# Shaping a nanobody to a charged edge of a MarR protein

How can one binder suit a surface that is part charged and part greasy? This site on a MarR family protein from Lentzea sets acidic and basic side chains beside nonpolar stretches of helix. Charges need partners when they lose their water, while nonpolar surfaces need a close fit. All structures and binding effects here are computed predictions, and none has been measured.

Target sequence: MQPRSFAGSPDAQVVTGERGARTTPERLAVVLRRYREAMKDALEAQDYRPIPPTAYWFTIELARQAGTVGDLARRLEMTKQAASRLADQLAALGYCDRERSETNRRQVLLSATAEGQGAAMVLLAAIQKVDASMLASLDKDQREAFHQALGQMLG

Starting nanobody sequence: QVQLVESGGGLVQAGGSLRLSCAASGFTSSIIRTHWYRQAPGKEREWVAAISLRGGSTHYADSVKGRFTISRDNAKNTVYLQMNSLKPEDTAVYYCNVAVKLPRGKYKEYWGQGTQVTVSA

Here is the predicted structure of the unmutated complex.
Amino acid sequence: MQPRSFAGSPDAQVVTGERGARTTPERLAVVLRRYREAMKDALEAQDYRPIPPTAYWFTIELARQAGTVGDLARRLEMTKQAASRLADQLAALGYCDRERSETNRRQVLLSATAEGQGAAMVLLAAIQKVDASMLASLDKDQREAFHQALGQMLG
Amino acid sequence: QVQLVESGGGLVQAGGSLRLSCAASGFTSSIIRTHWYRQAPGKEREWVAAISLRGGSTHYADSVKGRFTISRDNAKNTVYLQMNSLKPEDTAVYYCNVAVKLPRGKYKEYWGQGTQVTVSA
Repeated sequence: MQPRSFAGSPDAQVVTGERGARTTPERLAVVLRRYREAMKDALEAQDYRPIPPTAYWFTIELARQAGTVGDLARRLEMTKQAASRLADQLAALGYCDRERSETNRRQVLLSATAEGQGAAMVLLAAIQKVDASMLASLDKDQREAFHQALGQMLG
Repeated sequence: QVQLVESGGGLVQAGGSLRLSCAASGFTSSIIRTHWYRQAPGKEREWVAAISLRGGSTHYADSVKGRFTISRDNAKNTVYLQMNSLKPEDTAVYYCNVAVKLPRGKYKEYWGQGTQVTVSA
């Protein structure tokens, strides 16, 4: 994964947020990659069909609460088109059921299958393990400050 | 002919315990995972717990974590759900579900017929 600046220029500047330090989004990308790697490994270790990493959060959210494509899109802050595509991928993998609403036949309700529920739990457990190992170097006050800061940034 | 038979349900007082069994027979392909579900009258079916054959990992819904334990007896080809500290809210028909890995990378799920659990106040 290379910055847009091409290494063929000897004067190309590597931009960091601080002198010699990585920017906030660069640090967050590393953190997210560690979570995604653990989630992928956990699914494989328990013989679940591979889930594309872009669908991990949809898998977890669908297991928490069934809903329409619009409901899932709103809860995950994505477009309905993106949510519909992820639902299709999960249905093809056997993790998502689709059912027409009896009260509104124009609505399609999405829910997790048994395998989808299980996969979501494996993904959540993997997240907890990374939390335990990665945050282990932080004391109680640091962990509290970290979570509070994230909450304030997301509003 | 494949069969899943749940047993062990019944009437119990709040705070009591029950052990449910899911006995599998007739399967020629590998059962890779067993799930427990429950459904209370007038409510949607709720996932409760799962145990994977590979790795032996267990997972639980938040509503039962710490009170229920899923386990497997390989010799009897049976999965158990030990339910402790039962509450009236646990009243439901409990179903087992198994995921089976079939040839050519196919998978199928099978459902049992259910066993009634009633928890009185």

Numbering runs sequentially along each chain, without an antibody scheme. Substitutions are always in the binder, and target residues are marked as such. Each design is compared with the template, the best design up to that point.

## 1. Positions 32 and 54

Q: Should Ile32→Glu/Arg54→Gln be considered a downgrade from the template?

A: Yes, a large predicted downgrade. In the template, Ile32 in CDR1 grazes target Asp47, and Arg54 in CDR2 hydrogen-bonds to the backbone of target Ala45. The variant has no reliable pose. Adding a negative charge and removing a positive one near an aspartate may be unfavorable, but the two effects cannot be separated.

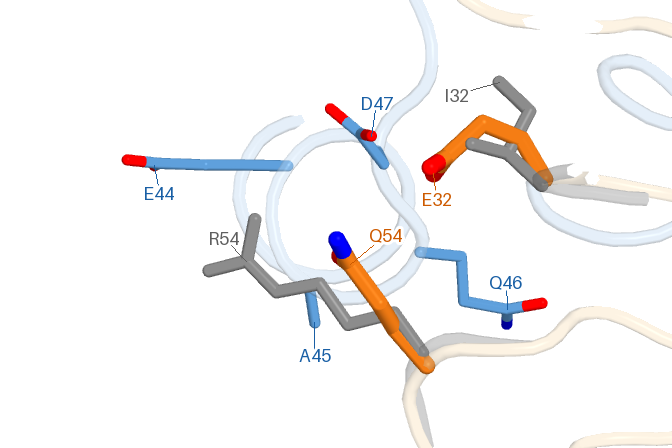
Ile32→Glu/Arg54→Gln on the template's pose near target Ala45 and Asp47, with old side chains gray, new ones orange and target residues blue. Each close-up shows one of several predicted models, with close polar atoms joined by dashes; the text follows the consensus of the predictions, so the two can differ.

## 2. Position 35

Q: Does His35→Tyr cost us anything in binding to the target?

A: Yes, much predicted binding is lost. His35 in CDR1 rests on target Ala114 and hydrogen-bonds to target Glu115, whereas tyrosine only brushes that glutamate. The longer ring probably cannot place its donor where histidine does.

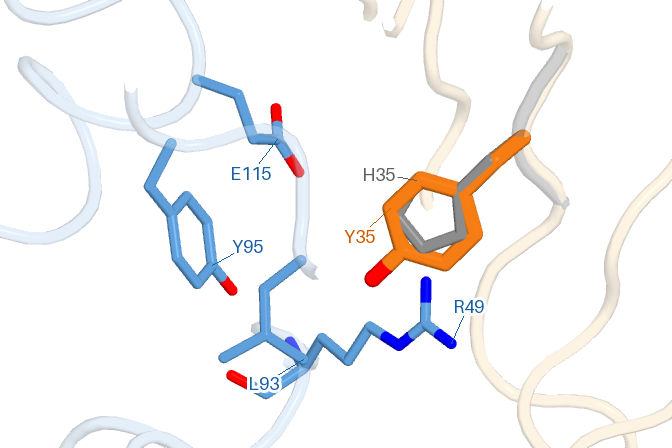
His35→Tyr near target Leu93 and Glu115, with the template overlaid on the new pose.

## 3. Positions 52 and 97

Q: How does Ser52→Tyr/Asn97→Ser alter the way the binder recognizes the target?

A: Predicted recognition worsens sharply. Ser52 in CDR2 hydrogen-bonds to target Gln46. Tyrosine instead lies against target Gln46, Tyr48 and Val122, and bonds to target Tyr48 and the Gly118 backbone. Position 97 in CDR3 skims target Ala114 either way.

Other contacts form, but binder Ser57, His59 and Glu109 lose their links to target Gln46, Val122 and the Glu115 backbone, respectively. The ring may displace its neighbors, though neither substitution is tested alone.

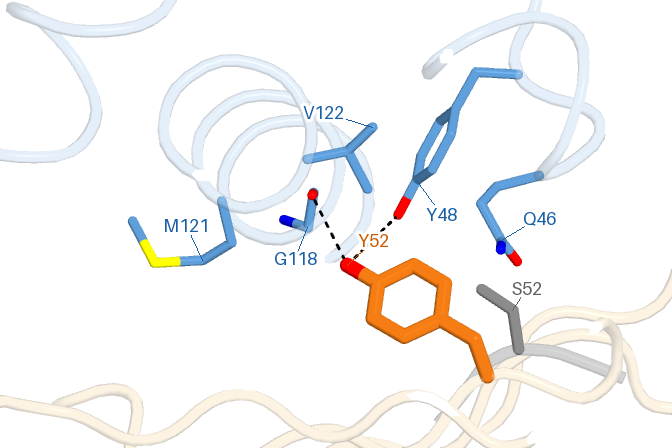
Ser52→Tyr among target Gln46, Tyr48, Gly118 and Val122.

## 4. Position 54

Q: Would the binder bind better or worse after Arg54→Phe?

A: Far worse, the prediction says. Phenylalanine's side chain cannot replace arginine's hydrogen bond to the target Ala45 backbone, and no dependable pose emerges. It also removes a positive charge, which may matter beside this acidic stretch.

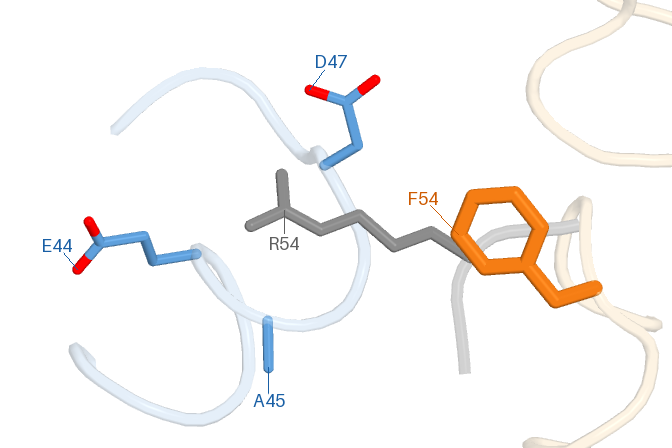
Arg54→Phe on the template's pose, beside target Glu44, Ala45 and Asp47.

## 5. Position 107

Q: Could I trouble you to assess whether Tyr107→Glu makes a better or a worse binder?

A: A much worse one, as modeled. Tyr107 in CDR3 lies against target Arg49. Glutamate might seem a natural partner for arginine, yet the complex cannot be placed with confidence. The ring's broad face probably matters more than an opposite charge, and target Asp47 and Glu115 may repel an acid.

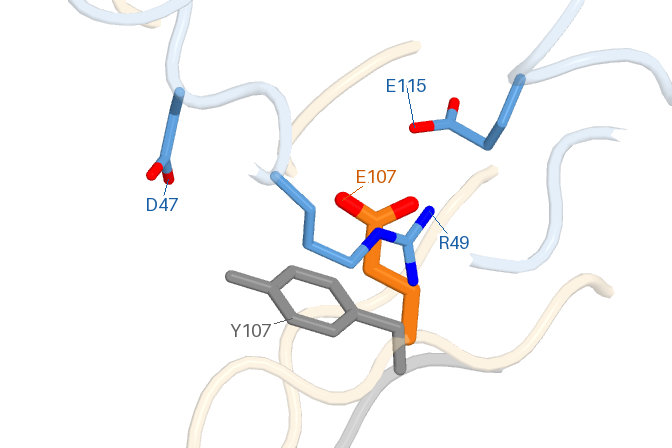
Tyr107→Glu on the template's pose, near target Asp47, Arg49 and Glu115.

## 6. Positions 33 and 107

Q: Is Arg33→Lys/Tyr107→Phe a step down from the template?

A: Yes, a steep one in the prediction, with no trustworthy pose. Arg33 in CDR1 hydrogen-bonds to the target Gln46 backbone and Tyr48, leans on that tyrosine, and forms a salt bridge with target Glu115. Lysine keeps the charge but lacks the flat, branched tip that can serve several partners. Phenylalanine keeps the ring that meets target Arg49 but drops its hydroxyl. Either change could be responsible.

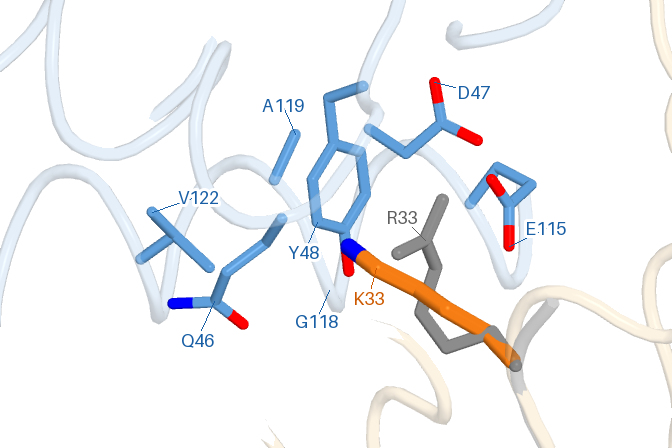
Arg33→Lys on the template's pose, near target Gln46, Tyr48 and Glu115.

## 7. Positions 97 and 107

Q: Do we give up any binding with Asn97→Ile/Tyr107→Glu?

A: Yes, a great deal is predicted to go, and the pose is uncertain. Asn97 makes only a glancing contact with target Ala114. Replacing the ring on target Arg49 with glutamate is already damaging alone, so we learn only that isoleucine does not rescue it.

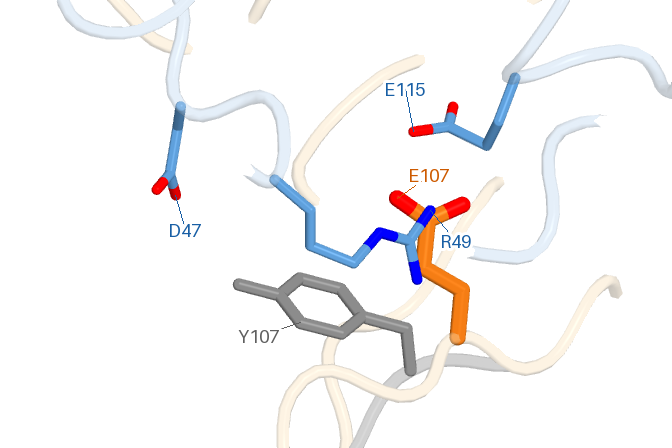
Tyr107→Glu on the template's pose, with target Asp47, Arg49 and Glu115.

## 8. Positions 97 and 107

Q: What does Asn97→Tyr/Tyr107→Asp do to recognition of the target?

A: Predicted recognition worsens greatly, and no convincing pose is found. Aspartate, like glutamate, offers target Arg49 a charge in place of a ring and may fail for the same reason. A bulky tyrosine near target Ala114 could also contribute.

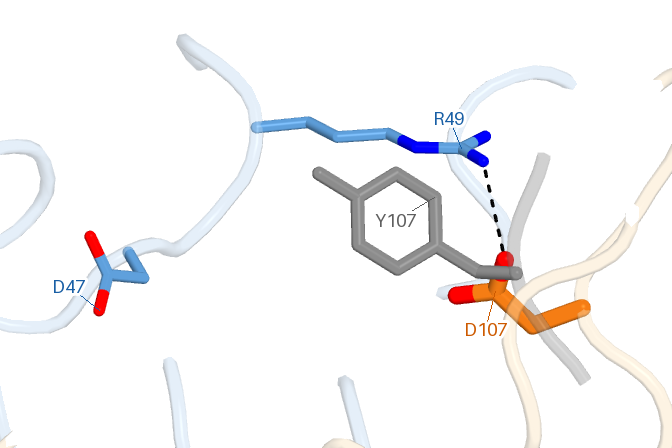
Tyr107→Asp near target Asp47 and Arg49.

## 9. Position 99

Q: Would binding be better or worse after Ala99→Asn?

A: Better, by prediction, and this design becomes the template. Position 99 in CDR3 packs against target Glu115 both before and after, now with a polar amide that may suit a carboxylate neighbor.

Elsewhere, binder Ser52 gains a hydrogen bond to target Asp47, His59 reaches target Gly118, and Tyr107 reaches target Gly94. Binder Tyr37 and Glu109 lose hydrogen bonds to the backbone of target Ala114 and Glu115. The benefit may therefore come from the interface settling differently.

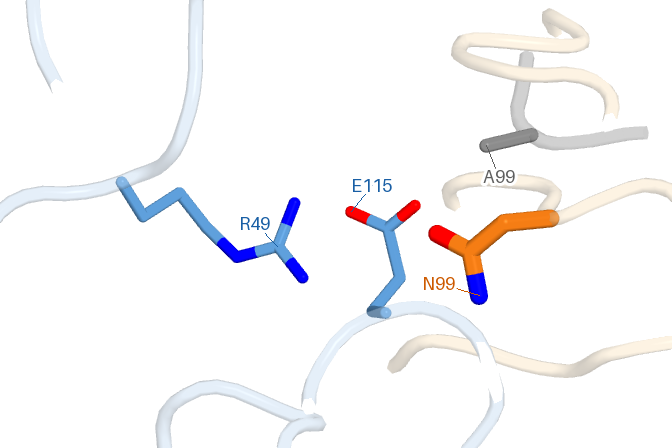
Ala99→Asn beside target Arg49 and Glu115.

## 10. Positions 33 and 50

Q: Could you assess whether Arg33→Pro/Ala50→Met gives a better or a worse binder?

A: A far worse one is predicted, without a credible pose. Arg33 now bonds to the backbone of target Gln46 and Asp47, packs against target Tyr48, and pairs with target Glu115. Proline offers neither charge nor donors. Ala50 in CDR2 lightly touches target Tyr48, where methionine might crowd. Losing arginine is a plausible cause, but it is not isolated.

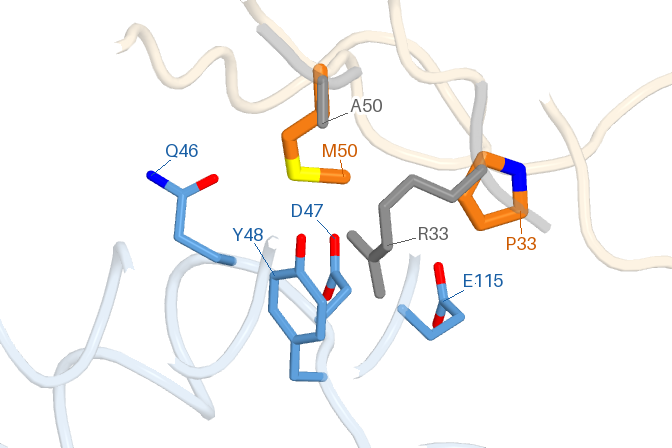
Arg33→Pro/Ala50→Met on the template's pose, near target Gln46, Asp47, Tyr48 and Glu115.

## 11. Position 54

Q: Should Arg54→Lys count as a downgrade?

A: No, it is essentially a lateral move in the prediction, and the template stays. Neither side chain holds a steady target contact here, although the binder's Gly55 backbone gains a hydrogen bond to target Asp47. Unlike glutamine and phenylalanine, lysine preserves the positive charge. That may explain its tolerance, though those substitutions are made on the earlier template.

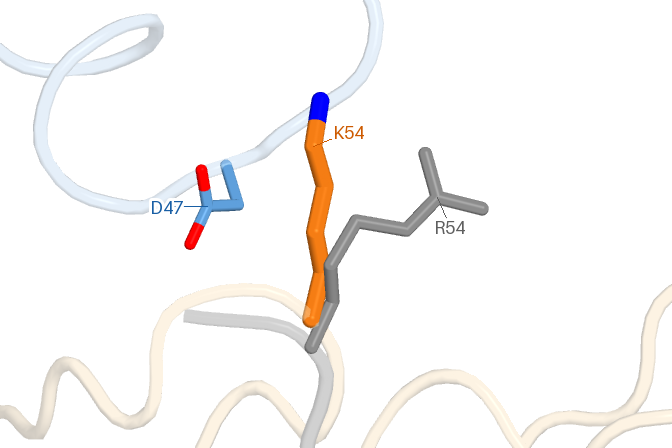
Arg54→Lys near target Asp47.

## 12. Positions 52 and 105

Q: Does Ser52→Met/Gly105→Met cost us any binding?

A: Yes, predicted binding is lost. Met52 trades serine's hydrogen bond to target Asp47 for packing against target Gln46 and Gly118. In CDR3, Gly105 just grazes target Ala92, whereas Met105 meets target Arg49 and bonds to it through its own backbone.

The pose shifts. Binder His35 exchanges its bond to target Glu115 for one to the target Ala114 backbone, and framework Tyr37 and Trp47 lose contact with target Gln117 and Gly118. The new contacts apparently do not repay these losses, and either methionine could be the cause.

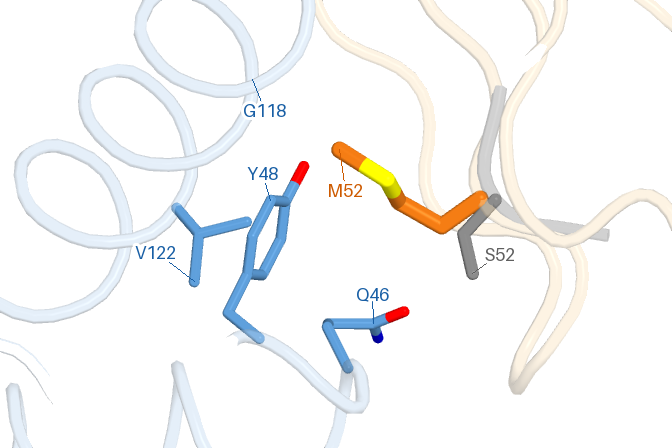
Ser52→Met near target Gln46 and Gly118, with the template overlaid on the new pose.

## 13. Positions 55 and 57

Q: How does Gly55→Thr/Ser57→Ala change the binder's recognition of the target?

A: Predicted recognition improves, and both CDR2 substitutions join Asn99 in the new template. Thr55 packs against target Asp47, which glycine hardly reaches. Ala57 gives up serine's hydrogen bond to target Gln46 but still rests on it, and binder Arg54 gains a salt bridge with target Asp47. A closer fit around that aspartate may explain the gain, though the credit belongs to the pair.

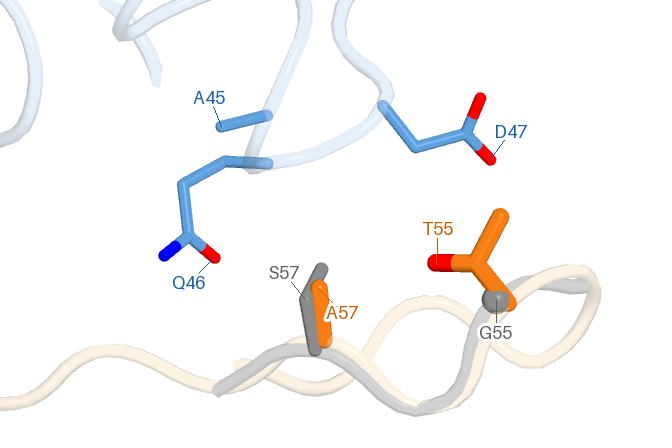
Gly55→Thr/Ser57→Ala beside target Ala45, Gln46 and Asp47.

## 14. Position 32

Q: Would the binder do better or worse after Ile32→Val?

A: Neither, predicted binding is similar, so the template is kept. Ile32 only brushes target Arg49 and Glu115, and the shorter valine makes no lasting contact. Binder Asn99 gains a hydrogen bond to target Glu115. The trimmed carbon seems to contribute little.

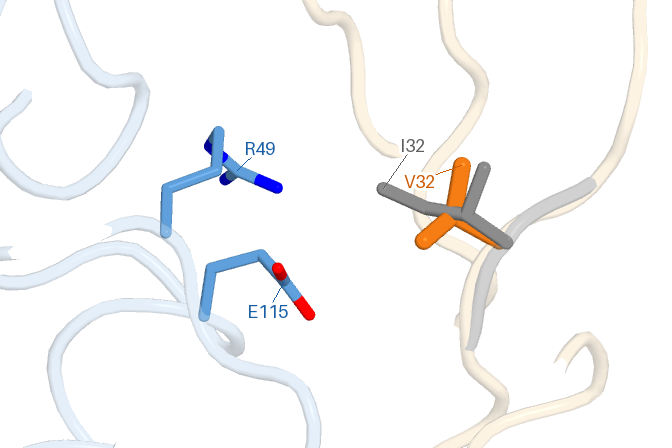
Ile32→Val near target Arg49 and Glu115.

## 15. Positions 97 and 107

Q: May I ask whether Asn97→Gly/Tyr107→Ile yields a better or a worse binder?

A: A worse one, as computed. Asn97 now packs against target Ala114, and glycine loses that contact. Tyr107 spans target Arg49, Leu93 and Gly94, while isoleucine reaches only the arginine. Binder Glu109 and Trp111 move onto target Ala114, and the binder's Gly105 backbone bonds to target Arg49, apparently without making up the difference. Both substitutions remove packing, so either may contribute.

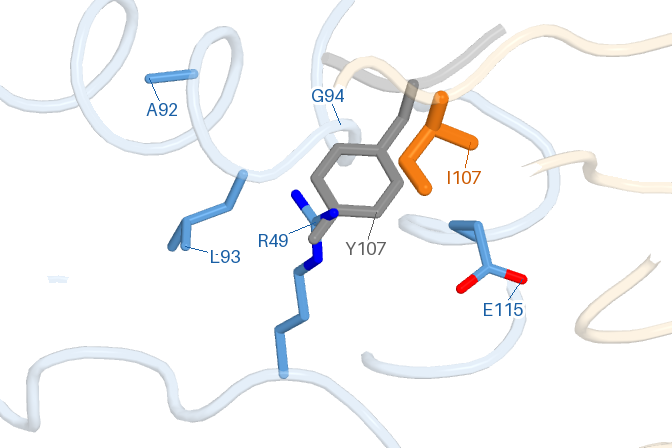
Tyr107→Ile near target Arg49, Leu93 and Gly94.

## 16. Position 58

Q: Is Thr58→Lys a downgrade from the template?

A: No, predicted binding is about level, and the template stands. This CDR2 position hydrogen-bonds to target Gln46 through its own backbone, which lysine does equally well. That probably leaves the side chain some freedom.

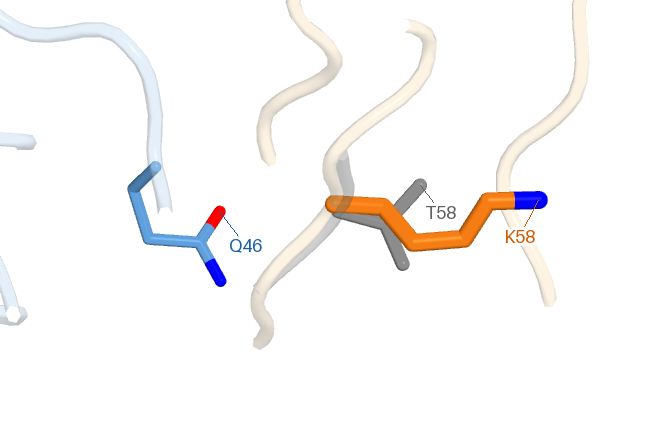
Thr58→Lys beside target Gln46.

## What this target wants from a binder

The best design overall is design 13, carrying Gly55→Thr/Ser57→Ala/Ala99→Asn. Its predicted binding is far better than the starting nanobody's, and its interface is modeled with confidence.

Final sequence: QVQLVESGGGLVQAGGSLRLSCAASGFTSSIIRTHWYRQAPGKEREWVAAISLRTGATHYADSVKGRFTISRDNAKNTVYLQMNSLKPEDTAVYYCNVNVKLPRGKYKEYWGQGTQVTVSA

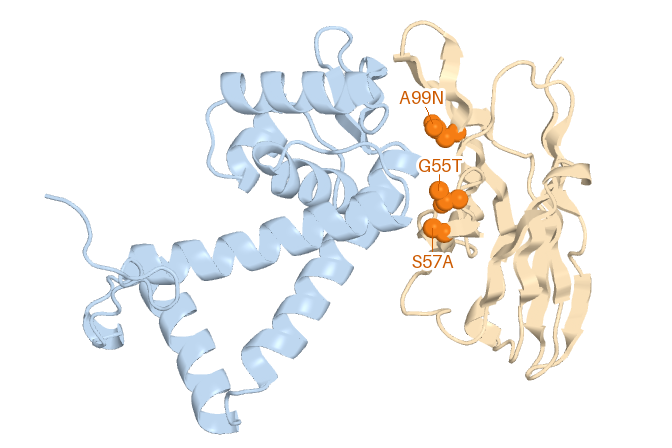
The final complex, with the target pale blue, the binder pale orange and side chains that differ from the start as orange spheres.

The predictions favor a polar center around target Glu115, with binder Arg33 supplying a salt bridge, His35 a hydrogen bond and Asn99 packing. Arg33 also grips the target's backbone at Gln46 and Asp47, although it is never changed alone. Around those two target residues, the models favor small side chains at binder positions 52, 55 and 57, and a positive charge at 54.

On the flanks, binder Tyr107 covers target Arg49, Leu93 and Gly94. Binder Tyr37, Trp47 and His59 lie along the target helix from Ala114 to Val122, though these contacts go untested by substitution. Valine at binder position 32 and lysine at 58 appear tolerated.

The predictions argue against an acid at binder position 107, tyrosine at 35 and phenylalanine at 54. With less certainty, because they come paired with other changes, they also disfavor replacing Arg33 or adding bulk at 52, even when the larger side chain makes new contacts.